Editing an antibody Fv against a polymer-forming cytoskeletal protein

Our target is a polymer-forming cytoskeletal protein from Alphaproteobacteria: MSEITYISKEVSVEGVLEADDLKVVVAGSFSGNINANEVILEEGSRFDGEVDARIIVIEGELKGKVKSYQLKVSETARVDGELQTNSIEVASGAEIAGSISRVS

Our starting binder is an antibody Fv: VH: EVQLQQSGPELVRPGASMKISCKASGYSLPYTRFNWVKQSHGKNLEWIGLIREKNGKPSYNQKFKGKATLTVDKSSSTAYMELLSLTSEDSAVYYCARQDYDRYKPDVESYWGQGTTLTVSS VL: QAVVTQESALTTSPGETVTLTCRSSTGAIDELSILNWVQEKPDHLFTGLIGGVSKRVPGVPARFSGSLIGDKAALTITGAQTEDEAIYFCALRYGSHWVFGGGTKLTVL

The predicted pose of the binder on its target:
């Protein structure tokens, strides 16, 4: 619980975030790659790039690629890209454009 | 399957340092980590830390920062733990373990070395 | 600080089914939790049994199974054998840290 990287709403980051075994919460903007155990893209966030984590929760905007064990796409989510996951939960109201495939 | 071979038992004097090795062989998951565990008298297990074979980055239990230093030799798949400024409280059995998981699947590995007994005496 | 709680001791008989539990002080254990069940036999022999909630480590006998019971993780031995007499640890991962339970001594009589 105390090992959380939080990118606040007014922050814009470009780069690579290596947070293996940790939780990353994005409330602001991120462009690039995130590698973590858990990633939450909060409502109002904007993500462009690749997110690779065991658990990914999308409540904001994502453009790019997702690779995960479990993916939760919330009613506020707007997703454009490739989603590779073992399991996915999509809430009513979520918008997804692109592809969803099982991690092989 | 993964096999972990640790270095043999050690008898050391107070104030000394010592290094335990843990060599892995066999097939393993791509996100390999070596965990180190202390077993004190009375069966208690304490996690010391881990080191990631991929990039050599350790994570430590705060209790063991300054006591333990973790390194890994990727070419030989061998992890090392150095224990510093030894006291009698460091006498214990120390294990390396591969508690790895496949990030994208439910699979988790749990393989343990045979243990290394450390005795600190004057 | 997270605490992992297990029964201190359980007794069973050969052929019986016995269930050991593991509880986290920080909340419910669920299918996404990272945990291990590990067996310690005499002379410090540690063997991993279950990875995650229910995945049997290769080579572990089928009588060992993992599951969730309410908020707890469970290790069930179906048809216990005398060789199953051991100490069983549950370990949970919190961030990058692992926390071990105190272990359950299983006696098979």
């Amino acid at each position: 619980m105390s090992e959380i990287t939080y990118i606040s709403k007014e922050v814009s980051v470009e780069g690579v975030l290596e947070a293996d075994d940790l939780k990353v919460v994005v409330a602001g903007s991120f462009s690039g790659n995130i590698n973590a155990n858990e990633v939450i893209l909060e409502e109002g966030s904007r993500f462009d790039g690749e997110v690779d984590a065991r658990i990914i929760v999308i409540e904001g905007e994502l453009k790019g690629k997702v690779k995960s064990y479990q993916l939760k796409v919330s009613e506020t989510a707007r997703v454009d890209g490739e989603l590779q996951t073992n399991s996915i939960e999509v809430a009513s109201g979520a918008e997804i454009a692109g592809s969803i495939s099982r991690v092989s | 399957e993964v096999q972990l071979q640790q270095s043999g038992p050690e008898l050391v004097r107070p104030g000394a340092s010592m290094k335990i090795s843990c060599k892995a062989s066999g097939y393993s998951l791509p996100y390999t980590r070596f965990n180190w565990v202390k077993q004190s008298h009375g069966k208690n297990l304490e996690w010391i830390g881990l080191i990631r074979e991929k990039n050599g980055k350790p994570s430590y239990n705060q209790k063991f920062k300054g006591k333990a230093t973790l390194t890994v030799d990727k070419s030989s798949s061998t992890a090392y733990m150095e224990l510093l400024s030894l006291t009698s409280e460091d006498s214990a059995v120390y294990y390396c373990a591969r508690q790895d998981y496949d990030r994208y699947k439910p699979d988790v590995e749990s393989y343990w070395g045979q243990g290394t007994t450390l005795t600190v005496s004057s | 600080q997270a605490v992992v709680t297990q029964e201190s001791a359980l007794t069973t008989s050969p052929g019986e089914t016995v269930t050991l539990t593991c509880r986290s002080s920080t909340g419910a254990i669920d299918e996404l939790s990272i945990l291990n069940w590990v067996q310690e036999k005499p002379d410090h022999l540690f063997t991993g049994l279950i990875g995650g909630v229910s995945k049997r480590v290769p080579g572990v006998p089928a009588r060992f199974s993992g599951s969730l019971i309410g908020d707890k993780a469970a290790l069930t031995i179906t048809g216990a054998q005398t060789e199953d007499e051991a100490i069983y640890f549950c370990a949970l991962r919190y961030g990058s840290h692992w926390v071990f339970g105190g272990g359950t001594k299983l006696t098979v009589l």

The site spans several target strands and loops. It offers acidic Asp20, Asp21 and Asp52, alongside a packing surface around Arg54, Ile55 and Tyr69. Binder residues carry H: or L: for the heavy or light chain, target residues have no prefix, and numbering runs sequentially along each chain. Every structure and binding verdict here is computed rather than measured. We compare each mutant with the best design so far, the parent sequence.

1. In the H:Tyr104Thr and L:Ile34Tyr mutant, the predicted interaction with the target is weakened. In the parent sequence, H:Tyr104 of CDR-H3 hydrogen-bonds to Asp52 and rests against it, Lys67, Ser68 and Val103, while L:Ile34 leans on Arg54. Threonine probably cannot span that patch, but the mutant has no reliable pose, and either edit could be responsible.

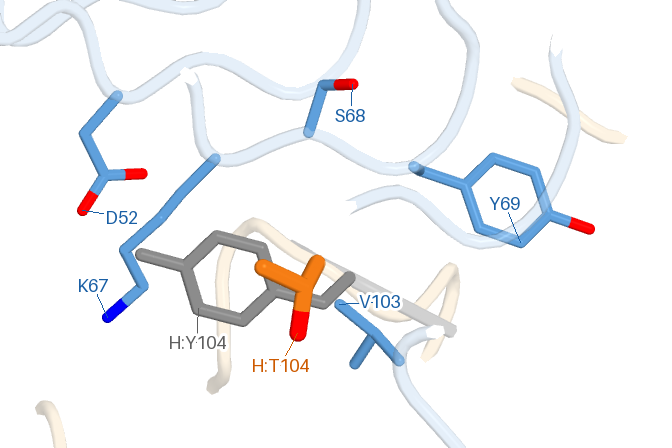
H:Tyr104Thr beside target Asp52, Lys67, Ser68 and Val103, with the old side chain gray, the new one orange and the target's residues blue. Here and below, any dashes link polar atoms that lie close in one sampled model; the description keeps to bonds found in a majority of the models.

2. With L:Gly95Asn and L:Ser96Lys, predicted binding is diminished. In CDR-L3, the original glycine grazes Glu3 and Asp21, and the serine hydrogen-bonds to Glu3. Lysine might seem suited to these acidic neighbours, yet the mutant cannot be placed with confidence. Perhaps the loop needs a small residue at one or both positions.

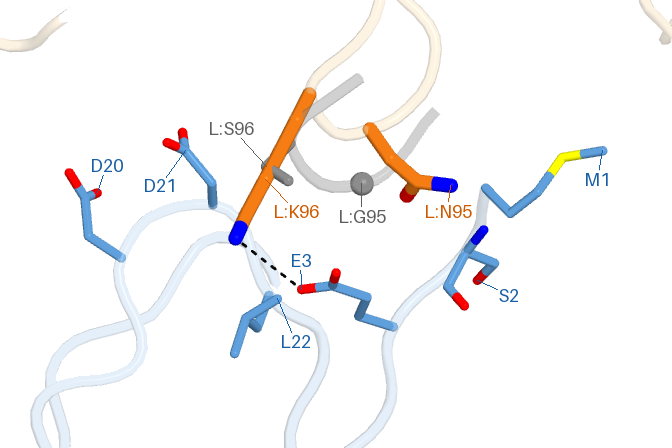
L:Gly95Asn and L:Ser96Lys near target Ser2, Glu3, Asp20 and Asp21.

3. The H:Tyr104Phe and H:Pro106Val mutant is expected to be less able to bind. Phenylalanine lacks the hydroxyl that bonds to Asp52, and valine replaces a rigid proline lying against Tyr69. Either loss could matter, and we have no trustworthy pose to inspect.

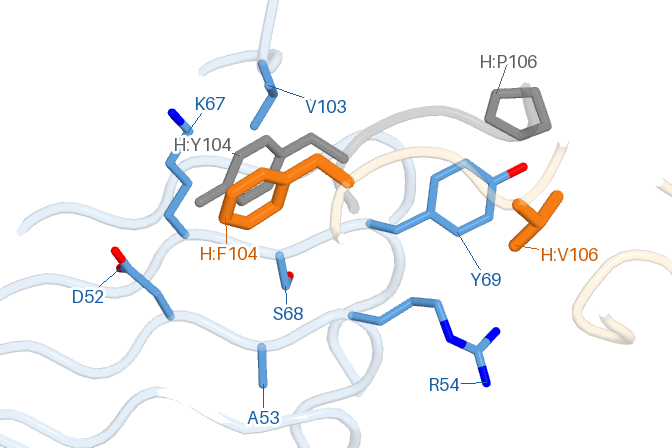
H:Tyr104Phe and H:Pro106Val with target Asp52, Lys67, Ser68 and Tyr69.

4. H:Thr32Ser and H:Ser110Phe on the binder leave predicted binding about level with the parent sequence. Neither position holds a steady target contact before or after, which may explain the tolerance, although L:Arg93 loses its packing against Asp21. We keep the starting design.

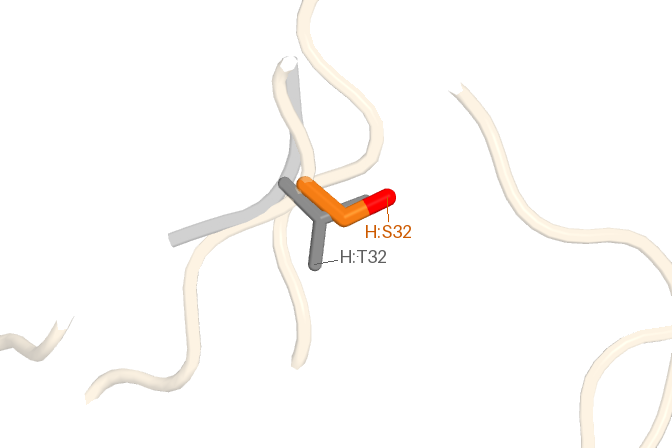
H:Thr32Ser, with no target residue close enough to draw.

5. According to the prediction, the H:Pro106Asn mutant binds better than the parent sequence. Asparagine keeps proline's contact with Tyr69 and adds a hydrogen bond to Arg54, which proline's side chain cannot offer. Nearby, H:Arg103 gains hydrogen bonds to the backbones of Asp20 and Ala36, suggesting that CDR-H3 seats more snugly. We carry this edit forward.

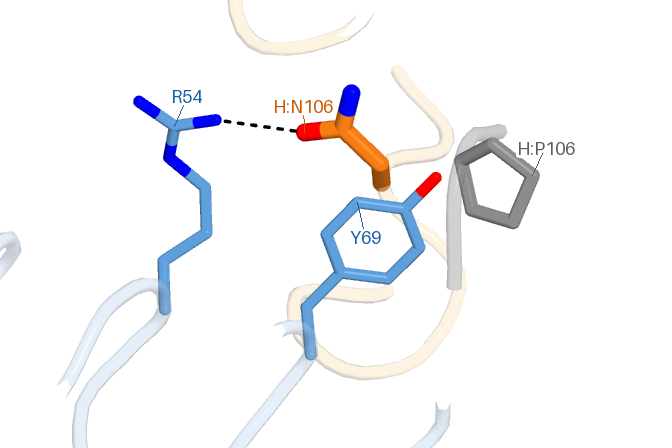
H:Pro106Asn beside target Arg54 and Tyr69.

6. Given H:Leu50Ser, the binder is predicted to bind less readily. This CDR-H2 leucine only brushes Asp21, and serine makes no lasting contact, so the contacts explain little. Leucine's bulk may support the neighbouring loops.

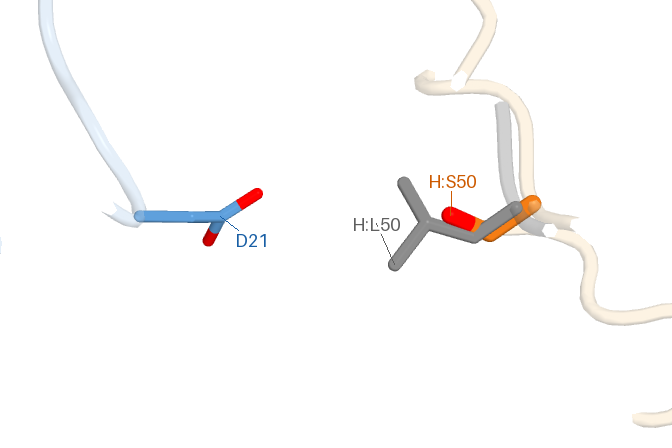
H:Leu50Ser near target Asp21.

7. In the H:Gln99Glu and L:Ile34Leu mutant, the modelled interaction is strengthened. Neither residue at H:99 steadily touches the target, and leucine lies against Arg54 as isoleucine does. The changes come elsewhere: Asp20 gains a hydrogen bond from H:Asn55 and a salt bridge from H:Lys57, while H:Arg52 trades its Asp20 salt bridge for packing. Asp21 loses its L:Arg93 salt bridge and L:Ser96 contact. The benefit may be indirect, and we cannot credit either edit alone. Both go forward.

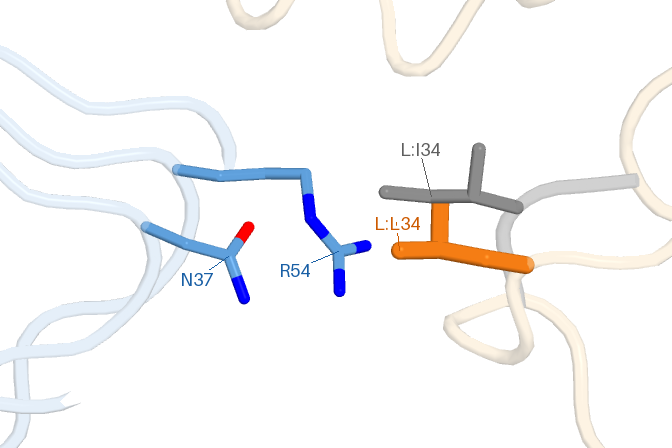
L:Ile34Leu beside target Asn37 and Arg54.

8. With H:Arg52Lys and L:Leu32Arg, computed binding is diminished. Lysine preserves the contacts of H:Arg52 with Asp20 and Asp21. In CDR-L1, the new arginine still reaches Arg54, Ile55 and Gln70 but loses leucine's packing against Tyr69, a ring that may prefer a nonpolar partner. The H:Asn55 and H:Lys57 links to Asp20 also go, as does the L:Ser96 bond to Glu3. Gains elsewhere, including a salt bridge from H:Arg103 to Asp20, apparently do not compensate.

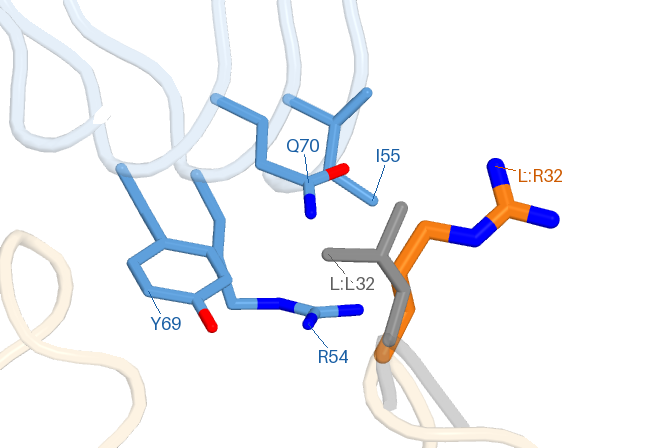
L:Leu32Arg among target Arg54, Ile55, Tyr69 and Gln70.

9. The H:Arg103Phe and H:Asn106Pro mutant is expected to be far less able to bind. H:Arg103 forms a salt bridge with Asp52, hydrogen-bonds to Asn35 and the backbones of Asp20, Ala36 and Asp52, and lies along Ala53 and Arg54. Phenylalanine supplies neither the charge nor the donors, and proline undoes our earlier gain. Both probably hurt, though no dependable pose emerges.

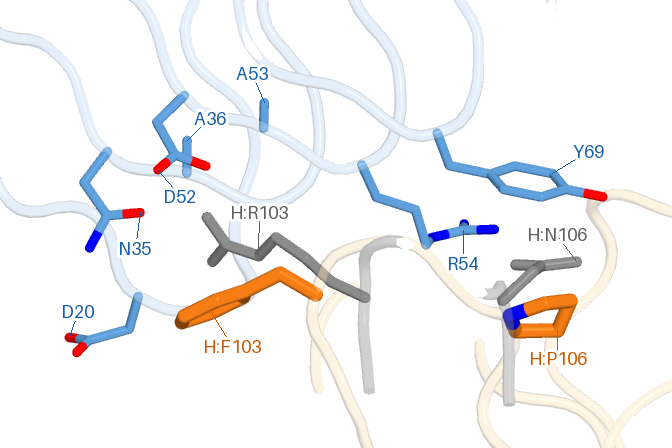
H:Arg103Phe and H:Asn106Pro laid onto the earlier design's pose, with target Asp20, Asn35, Asp52, Arg54 and Tyr69.

10. L:Leu34Pro on the binder leaves predicted binding roughly flat. Proline gives up leucine's contact with Arg54, while H:Arg103 loses its bond to Asn35 and L:Leu32 its contact with Gln70. These contacts seem dispensable here, but the parent sequence keeps leucine.

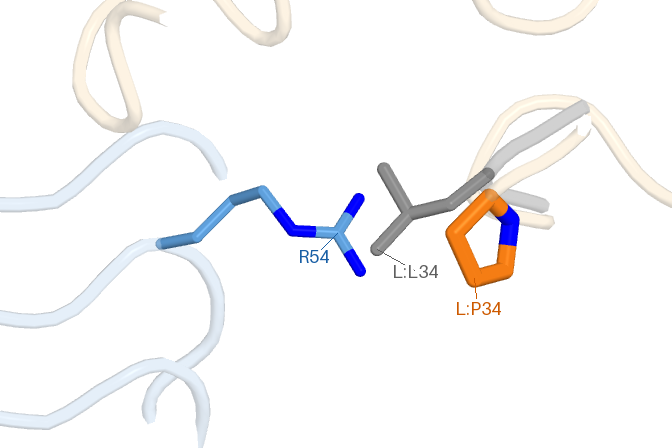
L:Leu34Pro near target Arg54.

11. According to the prediction, the H:Asp100Asn and L:Tyr94Phe mutant binds better than the parent sequence. Of the old residues, only the tyrosine even skims the target, at Glu3, and neither replacement makes a steady contact. Asp21 regains its L:Arg93 salt bridge and L:Ser96 contact, while Asp20 loses H:Arg52, H:Asn55 and H:Lys57. Removing a negative charge may help against an acidic site, but the gain with H:Gln99Glu warns against a simple charge rule. We carry both edits forward, their separate effects unknown.

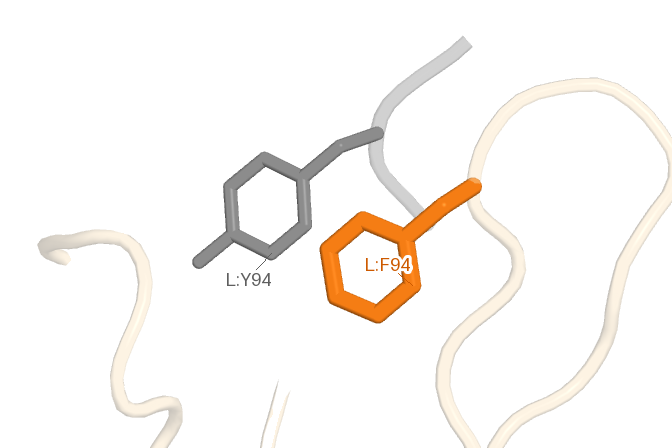
L:Tyr94Phe, with no target residue within drawing distance.

12. Given H:Asn106Pro and L:Arg93Gly, the binder is predicted to bind much less readily. Proline still meets Tyr69 but drops the Arg54 hydrogen bond, and glycine removes a salt bridge to Asp21. H:Arg103 also loses its bonds to Asn35 and the Asp20 backbone. New contacts from H:Arg33, H:Asn55 and H:Tyr101 seem unable to offset losses on both chains.

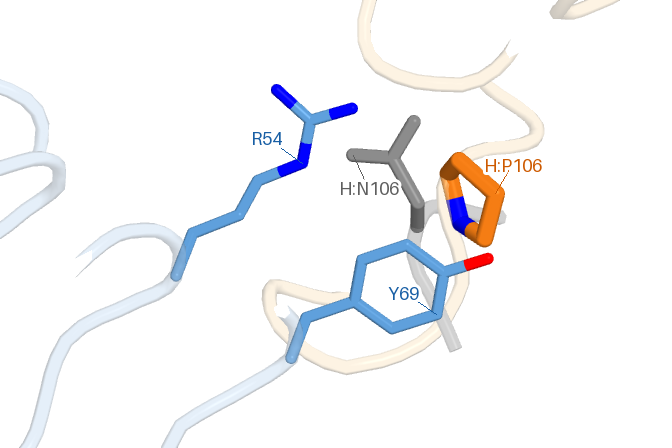
H:Asn106Pro beside target Arg54 and Tyr69.

13. In the H:Arg103Asp and L:His97Ile mutant, the predicted interaction is greatly weakened. L:His97 has no steady target contact, so suspicion falls on the aspartate, which would bring a short, negative side chain toward Asp20 and Asp52. Without a reliable pose or separate edits, that remains an inference.

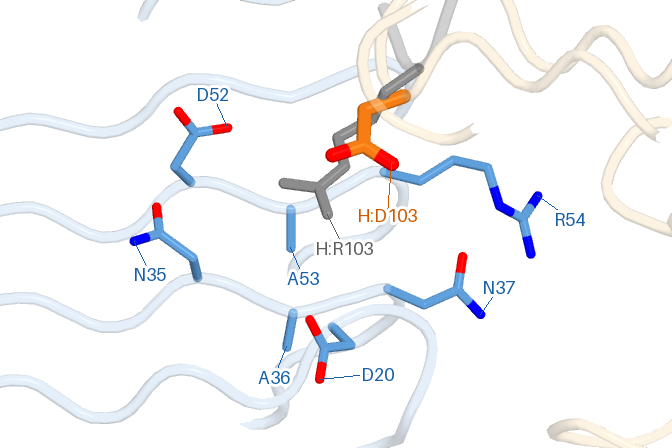
H:Arg103Asp with target Asp20, Asn35, Ala36 and Asp52.

14. With L:Leu32Gly, modelled binding is diminished. The backbone hydrogen bond to Arg54 survives, but packing against Ile55, Tyr69 and Gln70 vanishes with the side chain. L:Glu31 gains a backbone bond to Tyr69, and H:Arg103 loses its bond to the Asp20 backbone. This single edit suggests that leucine's nonpolar bulk matters here.

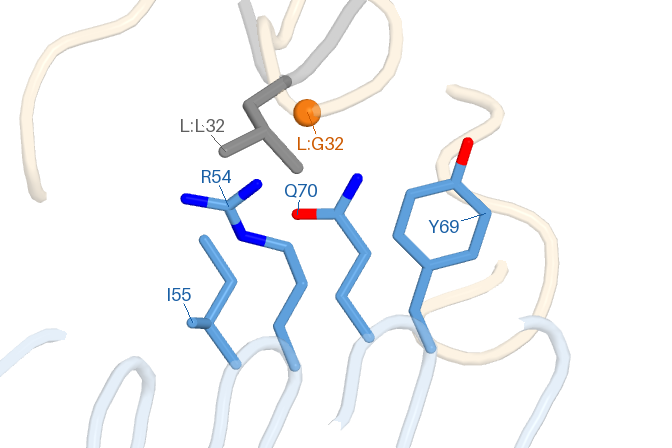
L:Leu32Gly among target Arg54, Ile55, Tyr69 and Gln70.

15. The H:Tyr101Phe and H:Arg103Lys mutant is expected to be less able to bind. Either ring at H:101 makes only glancing contact. Lysine keeps the Asp52 salt bridge, the Asn35 bond and the Arg54 packing, but loses Ala53 and all the bonds to the target backbone. Charge alone seems insufficient, since arginine's broad guanidinium group can reach more widely spaced acceptors.

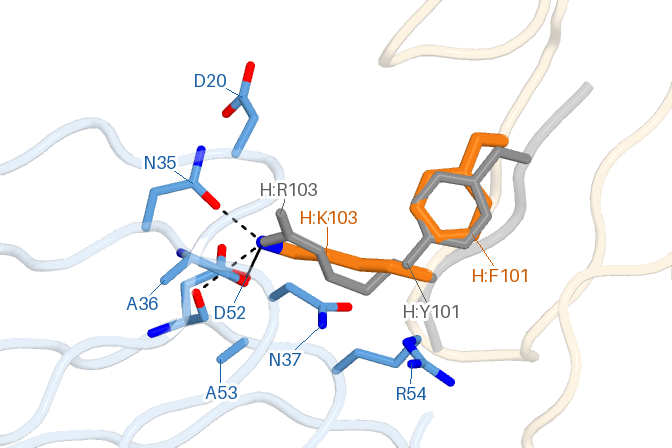
H:Tyr101Phe and H:Arg103Lys with target Asp20, Asn35, Asn37, Asp52 and Arg54.

16. H:Tyr31Arg on the binder leaves computed binding about where it is. In the parent sequence, this CDR-H1 tyrosine rests on Asp20 and hydrogen-bonds to Asn35. Arginine instead forms salt bridges with Asp20 and Asp52. The trade looks even, perhaps because charged groups pay to shed water, and tyrosine stays.

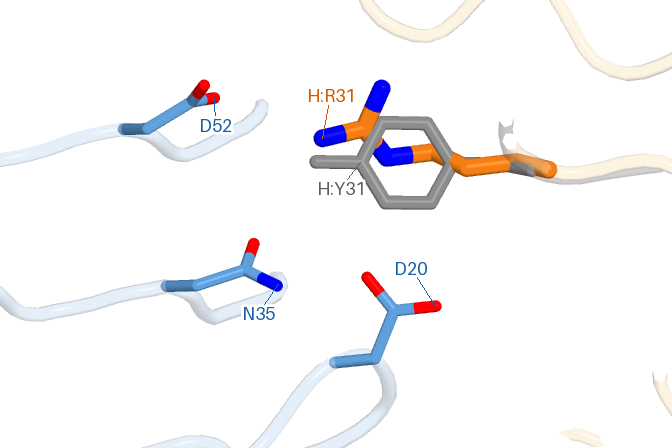
H:Tyr31Arg near target Asp20, Asn35 and Asp52.

17. According to the prediction, the H:Tyr104Phe and H:Asn106Pro mutant binds far worse than the parent sequence. Phenylalanine retains most of the ring's packing but loses Val103 and the Asp52 hydrogen bond, while proline loses the bond to Arg54. H:Arg103, though unedited, gives up its Asp52 salt bridge and Asn35 bond. These CDR-H3 residues appear to work as a unit.

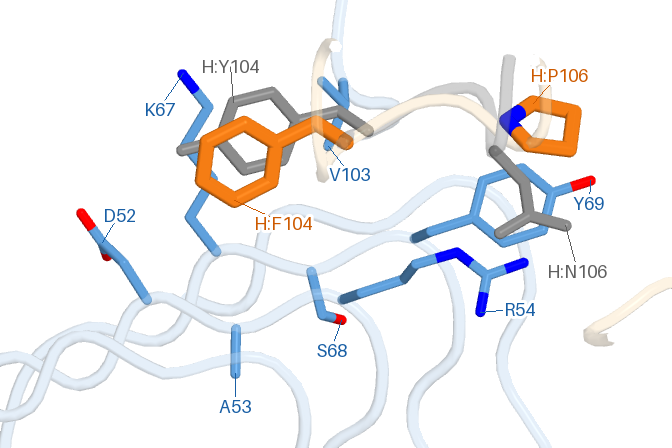
H:Tyr104Phe and H:Asn106Pro with target Asp52, Arg54, Lys67, Tyr69 and Val103.

Our best design is therefore mutant 11, carrying H:Gln99Glu, H:Asp100Asn, H:Pro106Asn, L:Ile34Leu and L:Tyr94Phe. It has a confidently modelled interface and is predicted to bind far better than the start: VH: EVQLQQSGPELVRPGASMKISCKASGYSLPYTRFNWVKQSHGKNLEWIGLIREKNGKPSYNQKFKGKATLTVDKSSSTAYMELLSLTSEDSAVYYCARENYDRYKNDVESYWGQGTTLTVSS VL: QAVVTQESALTTSPGETVTLTCRSSTGAIDELSLLNWVQEKPDHLFTGLIGGVSKRVPGVPARFSGSLIGDKAALTITGAQTEDEAIYFCALRFGSHWVFGGGTKLTVL

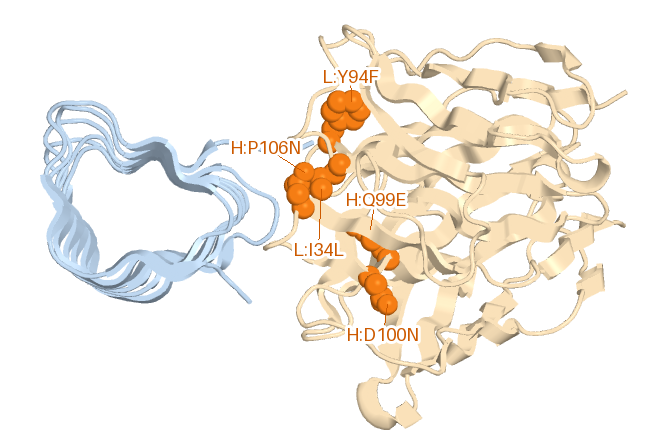
The whole final complex, with the target pale blue, the binder pale orange and side chains that differ from the start as orange spheres.

So what does this target want? In CDR-H3, the predictions favor arginine at H:103 for Asp52 and the nearby backbone, tyrosine at H:104 for both its ring and its hydroxyl, and asparagine at H:106 for Arg54 and Tyr69. On the light chain, they favor nonpolar leucine at L:32 against Ile55 and Tyr69. Basic residues meet the acidic loop, with H:Arg33, H:Arg52 and L:Arg93 at Asp21 and H:Lys54 at Asp20.

The predictions leave some freedom at H:31 and L:34, and suggest that residues outside direct contact can help. They argue against shrinking L:Leu32 or H:Leu50, or restoring proline at H:106. From paired edits, they also caution against replacing H:Arg103, even with lysine, removing the H:Tyr104 hydroxyl or the L:Arg93 side chain, and enlarging L:Gly95 and L:Ser96 together.